# An antibody Fv against a DUF3658 protein

A loop phenylalanine is the landmark of this site on a DUF3658 domain-containing protein from Pseudomonadota. Both chains of the starting antibody Fv closed around its ring, while the heavy chain also lay along a neighboring helix.

Target: MSSTDALDNFILDAVDSSWQKVAMVVAKAITDQGLEFPKSEDDAEFVASRIRLLVQAGHLEAAGDVSNWRFSEIRRAAISAGAA

Starting Fv: VH: EVQLQESGPSLVKPSQTLSLTCSVTGDSITDNILSWIRKFPGNKLEYMGYILNERLIFYHPSLKSRISITRDTSKNQHYLQLSSVTTEDTATYYCANEDDGYWGEGTLVTVSA VL: DIVLTQSPATLSVTPGDSVSLSCRASQSVSRYLHWYQQKSHESPRLLIKYASELQSGIPSRFSGSGSGTDFTLSINSVETEDFGMYFCQQLSSDLITFGGGTKLEIK

In silico complex, binder last:
């Protein structure tokens, strides 16, 4: 499992169906001793970038513009509704 | 129920450092985003910053050179320091819990010679 | 800075009246707008998140609407406990700012 895959899994495991602060998920990730981050980047901004990608990919839902991650919220995206 | 109480001096001289404490009961501060807001005479509010933990702290850009927000999880407290104060820093200072949207009662700090 | 302009500055009503309070942003804040209440001698508290999401424990007579630049807090059938100050807060990608407030007072 790549270090990027490990971080993405950490994010997905930390986020449930309830709205929660992006900044709190970032804070938890950057203080986790088992995660590795690129040396050339700010750790918090790197985590925030993965969260944006997970929102773009449809795994997470954002309350507002996730580019303002210090003040925005996320939750697990709803799986499509069943057959109507 | 989460409760927040600000404490500290009510009078500070210009050029000194303002130091305030927020004491939190009813929940652990490690599980919450705690912020500082101030209300100037005339009812104008200014968001000063927040702390999640020692590696993730936000400061208002206009205050960044003078502000420090820290915490002590063993005491369930977080702290505001604002250095080099002037009379324009006279305000009522609040701490707040971002998750619940409750603020403390506020403490008036007057900066005067 | 994004300026939030609240109107009216003061609104005098009789208990049982329904009211609307306005918050207008100088530029779009999308849905990143919260509403707070502060009663006399009490701490401020959050009523509405993200323009329209009622905070847990807040009575359903409160509601919020709007997006972009124009936002409304509505109180259906004002109760005596509702009198006090109401202010809006925006949380867009710019600096967090607050409105000047609307005082809701008994007529």
């Amino acid at each position: 499992m790549s270090s990027t895959d490990a971080l993405d899994n950490f994010i997905l495991d930390a986020v449930d169906s309830s709205w929660q602060k992006v900044a709190m998920v970032v804070a938890k990730a950057i203080t986790d001793q088992g995660l590795e981050f690129p040396k050339s980047e700010d750790d918090a901004e790197f985590v925030a970038s993965r969260i944006r990608l997970l929102v773009q990919a449809g795994h997470l839902e954002a309350a507002g513009d996730v580019s303002n991650w210090r003040f925005s919220e996320i939750r697990r995206a709803a799986i499509s509704a069943g057959a109507a | 129920e989460v409760q927040l109480q600000e404490s500290g001096p009510s009078l500070v001289k210009p050029s000194q450092t303002l130091s305030l404490t927020c004491s939190v009961t009813g929940d652990s501060i490690t599980d919450n985003i705690l912020s500082w807001i101030r209300k100037f005479p005339g009812n104008k509010l200014e968001y000063m910053g927040y702390i999640l933990n020692e590696r993730l702290i936000f400061y208002h850009p206009s205050l960044k050179s003078r502000i420090s927000i820290t915490r002590d999880t063993s005491k369930n407290q977080h702290y505001l320091q604002l250095s080099s104060v002037t009379t324009e820093d006279t305000a009522t200072y609040y701490c707040a819990n971002e998750d619940d949207g409750y603020w403390g009662e506020g403490t008036l700090v007057t900066v005067s010679a | 800075d994004i300026v939030l302009t609240q109107s009216p500055a003061t609104l005098s009503v009789t208990p049982g009246d329904s009211v609307s309070l306005s918050c207008r942003a100088s530029q779009s804040v999308s849905r990143y707008l919260h509403w707070y209440q502060q009663k006399s001698h009490e701490s401020p508290r959050l009523l509405i998140k993200y323009a329209s999401e009622l905070q847990s424990g807040i009575p359903s007579r409160f509601s919020g609407s709007g997006s972009g630049t124009d936002f409304t807090l509505s109180i259906n059938s004002v109760e005596t406990e509702d009198f006090g100050m109401y202010f809006c807060q925006q949380l867009s990608s710019d600096l967090i700012t607050f409105g000047g407030g609307t005082k809701l007072e008994i007529k």

All structures and outcomes here were computed, and none was checked at the bench. Numbering runs sequentially along each chain. Antibody residues are marked heavy or light, and unmarked residues belong to the target. Each mutant was built on, and compared with, the incumbent, the top design up to that point.

## The loop around F71

The first mutant combined heavy F58L with light S92F+I96V. Heavy F58 and light I96 both rested on F71, and light S92 grazed N68. Predicted binding held steady, and the starting design stayed. Both smaller side chains still reached F71, heavy L58 added R70, and the backbone of light F92 hydrogen-bonded to N68. Aliphatic cover for the ring seemed adequate.

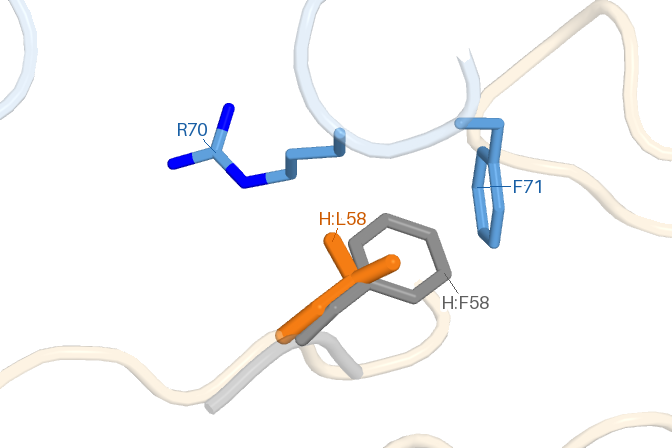
Heavy F58L beside target R70 and F71, with the old side chain gray, the new one orange and target residues blue. Here and below, any dashes link polar atoms that lie close in one sampled model; the text goes by what most predictions agree on, which may be fewer bonds.

Next, heavy F58L came with light S92Y, again changing neighbors of F71 and N68. This pair was predicted to impair binding, and the model could not place the Fv reliably. Suspicion fell on the tyrosine, though no contacts were available to explain why phenylalanine had been tolerated there.

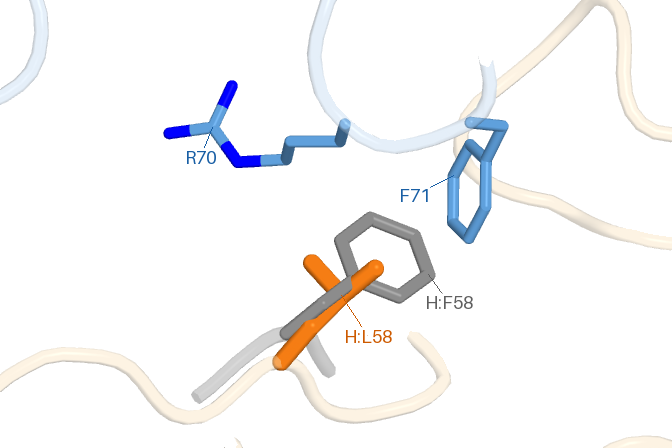
Heavy F58L near target R70 and F71.

Light R31N+L91T replaced an arginine with no lasting target contact and a leucine that lay against F71, its backbone bonded to N68. The swaps were predicted to improve binding greatly, and this mutant became the incumbent. Light T91 kept both contacts, light N31 brushed G64, and light Y32 gained packing on N68 and a hydrogen bond to S72. Shorter side chains may have let the light chain settle closer, but neither swap was tested alone.

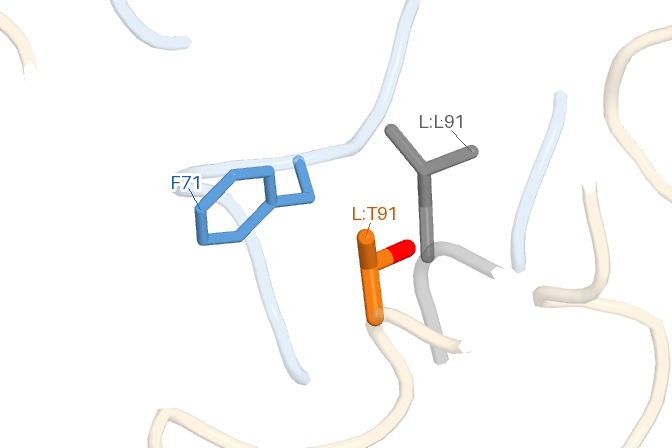
Light L91T next to target F71.

Light Y32F+S93T+I96V followed. Light Y32 lay across G64, D65, N68 and F71 and hydrogen-bonded to D65 and S72; light S93 skimmed N68, and light I96 met F71. Together they were predicted to impair binding severely. Light F32 kept G64, F71 and S72 but made no hydrogen bonds, light T93 stayed peripheral, and light V96 still touched F71. The combination may have loosened the fit around the loop, with no single swap clearly responsible.

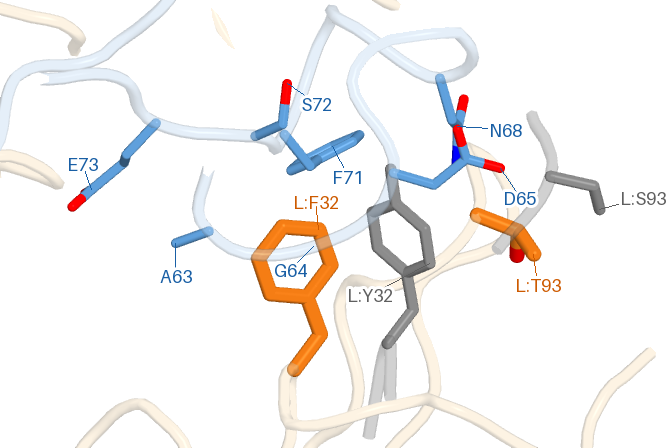
Light Y32F+S93T by target G64, D65, N68, F71 and S72.

## The helix and the loop together

Heavy D31I+N53R plus light S92G altered residues in glancing contact: heavy D31 with M24 and K28, heavy N53 with A27 and T31, and light S92 with N68. A large loss of binding was predicted. No dependable pose emerged, so the cause stayed open. Removing an acid and adding a base near K28 could have been unfavorable.

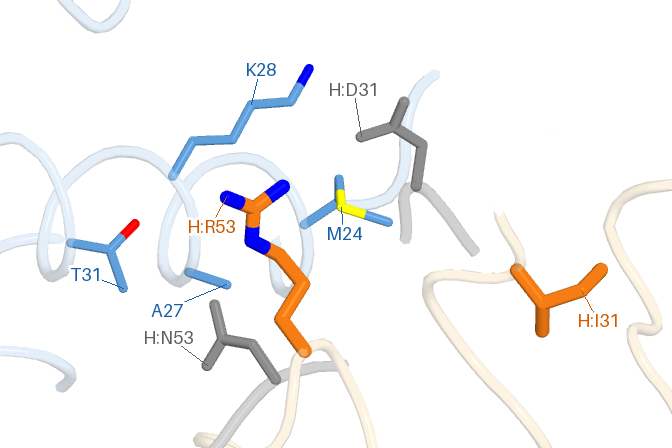
Heavy D31I+N53R by target M24, A27, K28 and T31.

Heavy L52Q+R55Y came with light Y50I. Heavy L52 covered A23, M24 and A27, while heavy R55 leaned on I30 and T31 and bonded to the I30 backbone. Light Y50 lay on A63, G64 and E73 and bonded to the F71 backbone. This mutant was predicted to impair binding sharply, and its placement was uncertain. Putting a polar amide on a nonpolar helix face was one plausible cost among several.

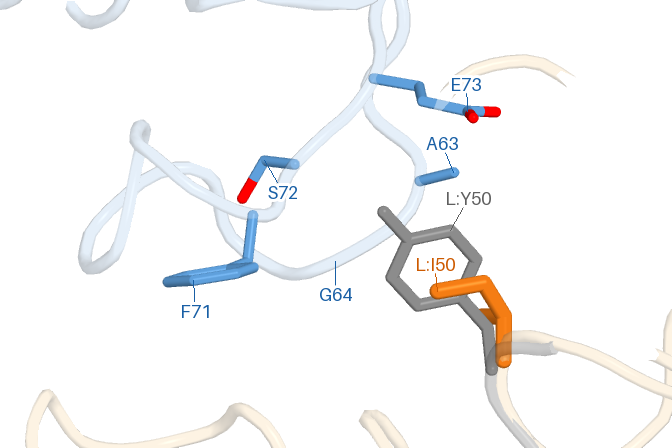
Light Y50I, overlaid on the incumbent's pose, by target A63, G64, F71 and E73.

Another mutant joined heavy L52V, on that A23, M24 and A27 patch, to light Y32F+S93T, at the tyrosine bonded to D65 and S72 and the serine near N68. It was predicted to improve binding and took over as incumbent. Heavy V52 kept the patch, heavy Y50 and L56 gained A23, and heavy I33 gained M24, as though valine had let the helix draw nearer. Light F32 spread over A63, G64, D65, F71 and S72.

The same light pair had appeared in the fourth mutant, so the tyrosine's hydrogen bonds were apparently dispensable. The difference lay in adding heavy V52, keeping light I96, or both.

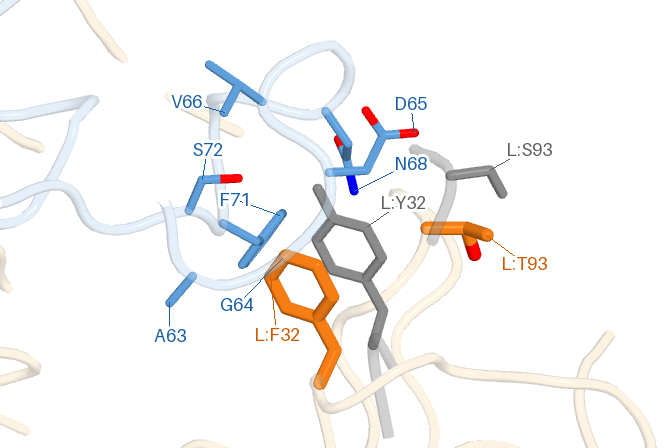
Light Y32F+S93T among target A63, G64, D65, N68, F71 and S72.

Heavy L56N plus light T91V+I96F changed a leucine nestled among A23, V26, A27 and W69, along with two neighbors of F71. Predicted binding fell steeply. Heavy N56 bonded to the A23 backbone but gave up V26 and W69. Light F96 met F71, but light V91 hardly did, light F32 lost it, and heavy Y50 lost its bond to the R70 backbone. Probably asparagine suited the greasy pocket poorly, the larger ring crowded F71, or both.

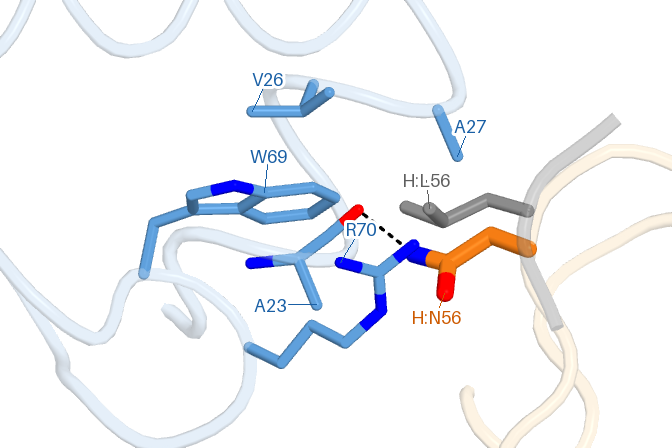
Heavy L56N by target A23, V26, A27 and W69.

## The rim of the site

In heavy N53D+E98Q plus light I96L, the old residues were an asparagine bonded to the A27 backbone, a glutamate just reaching K21 and an isoleucine on F71. The model predicted that the set would impair binding. Heavy D53 only grazed A27 and T31, while the other contacts persisted. Aspartate cannot donate a side-chain hydrogen bond to a backbone carbonyl, which may explain part of the loss.

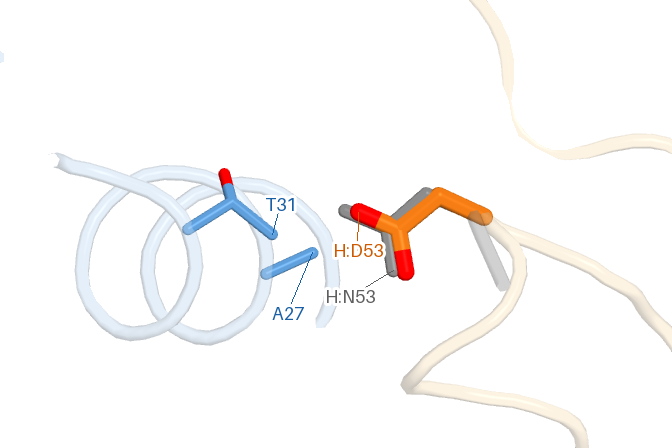
Heavy N53D beside target A27 and T31.

Heavy I33V+F58L trimmed the residues covering K21 and M24 and covering R70 and F71, respectively. Predicted binding was essentially unchanged, so the incumbent remained. Heavy V33 let go of M24 and heavy Y50 of A23, while heavy L58 kept both partners. The lost packing presumably mattered little.

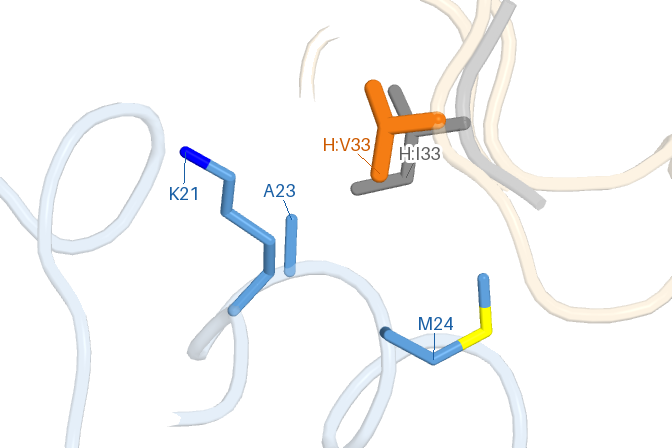
Heavy I33V near target K21, A23 and M24.

Heavy N32Y+F58L paired that swap over R70 and F71 with one at an asparagine on the fringe of M24. The prediction showed no real difference. Heavy Y32 still only skimmed M24, suggesting that its ring found little to grip, and heavy L58 kept just F71.

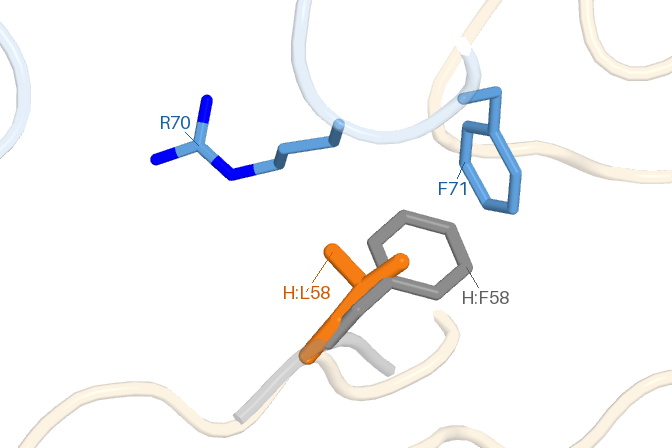
Heavy F58L with target R70 and F71.

Heavy D31N+F58L changed an aspartate that now formed a salt bridge with K28, plus the same phenylalanine over R70 and F71. Binding was predicted to stay level. Heavy N31 merely brushed M24, and heavy L58 held F71. The bridge was probably worth little, as is common when charges are exposed to water.

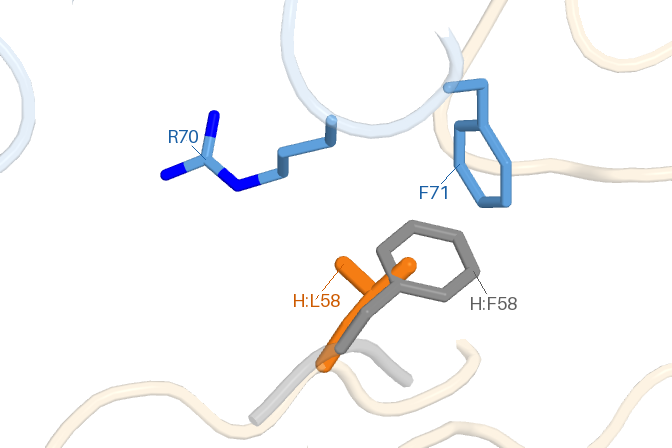
Heavy F58L against target R70 and F71.

Light T93Q+D94L altered a threonine barely reaching N68 and an aspartate at the edge of N68 and F71. Here the predicted effect was neutral. Light L94 settled against F71 and light Q93 had no stable partner, so extra nonpolar contact at this edge apparently bought little.

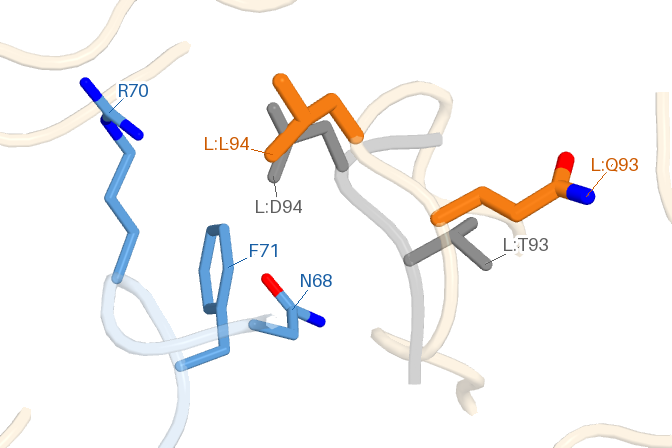
Light T93Q+D94L near target N68, R70 and F71.

## The surfaces flanking F71

Heavy L56W was combined with light F32L+Y50E. Heavy L56 occupied the pocket by V26 and W69, light F32 spanned A63 to D65 plus F71 and S72, and light Y50 touched A63, E73 and the F71 backbone. The swaps were predicted to impair binding badly. Heavy W56 left the A23 to A27 stretch for A44, W69 and R70, light L32 kept only G64, and light E50 sat near the like-charged E73. Tryptophan looked too large for the pocket, though lost light-chain packing and repulsion may also have counted.

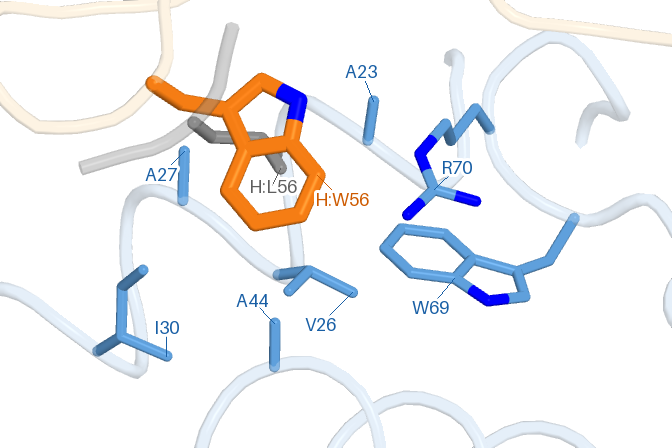
Heavy L56W among target A23, V26, A27, A44, W69 and R70.

Light F32K+Y50E+S92R replaced those same light-chain rings and a serine whose backbone bonded to N68. Predicted binding came out about even, leaving the incumbent in place. Light K32 hydrogen-bonded to S72 and the A63 and D65 backbones, light R92 formed a salt bridge with D65 and bonded to S67, and light E50 barely reached A63. The new polar contacts may have offset the lost aromatic packing.

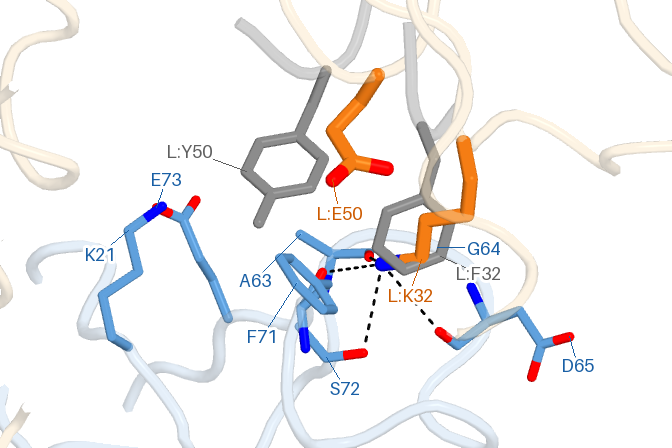
Light F32K+Y50E by target A63, G64, D65, F71, S72 and E73.

## What the target wants

The best design overall was the seventh mutant, carrying heavy L52V and light R31N+Y32F+L91T+S93T. It had a confidently modelled interface and was predicted to bind far better than the start.

Final Fv: VH: EVQLQESGPSLVKPSQTLSLTCSVTGDSITDNILSWIRKFPGNKLEYMGYIVNERLIFYHPSLKSRISITRDTSKNQHYLQLSSVTTEDTATYYCANEDDGYWGEGTLVTVSA VL: DIVLTQSPATLSVTPGDSVSLSCRASQSVSNFLHWYQQKSHESPRLLIKYASELQSGIPSRFSGSGSGTDFTLSINSVETEDFGMYFCQQTSTDLITFGGGTKLEIK

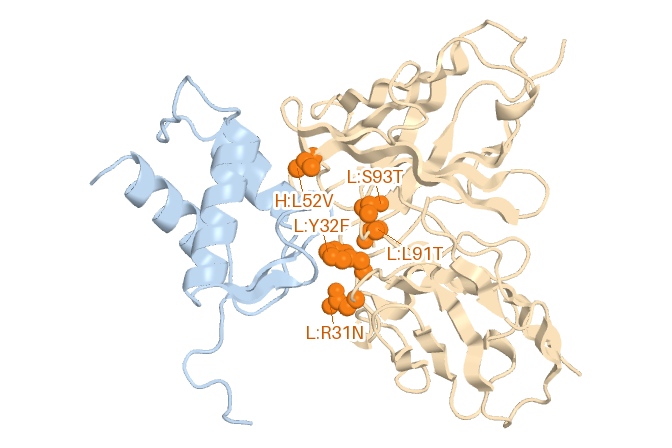
The final complex, with the target pale blue, the Fv pale orange and side chains that differ from the start as orange spheres.

The predictions favored enclosing F71 with heavy Y47, Y50 and F58 and light F32, T91 and I96. Leucine also served at heavy 58. Isoleucine was the safest choice at light 96, and the largest gain came with shorter polar residues at light 31 and 91. Light 32 could be aromatic, or lysine with accompanying swaps.

On the helix, they favored compact nonpolar side chains, valine at heavy 52 and leucine at heavy 56. Around these, the final design kept the backbone hydrogen bonds from heavy N53 and R55, and salt bridges from heavy R55 to D43 and light K49 to E73. Heavy 31 to 33 and light 93 and 94 accepted some changes without predicted gain.

The swaps to avoid, each seen only in combination, were polar residues at heavy 52 or 56, bulky rings at heavy 56 or light 96, charges at heavy 53, and tyrosine or glycine at light 92.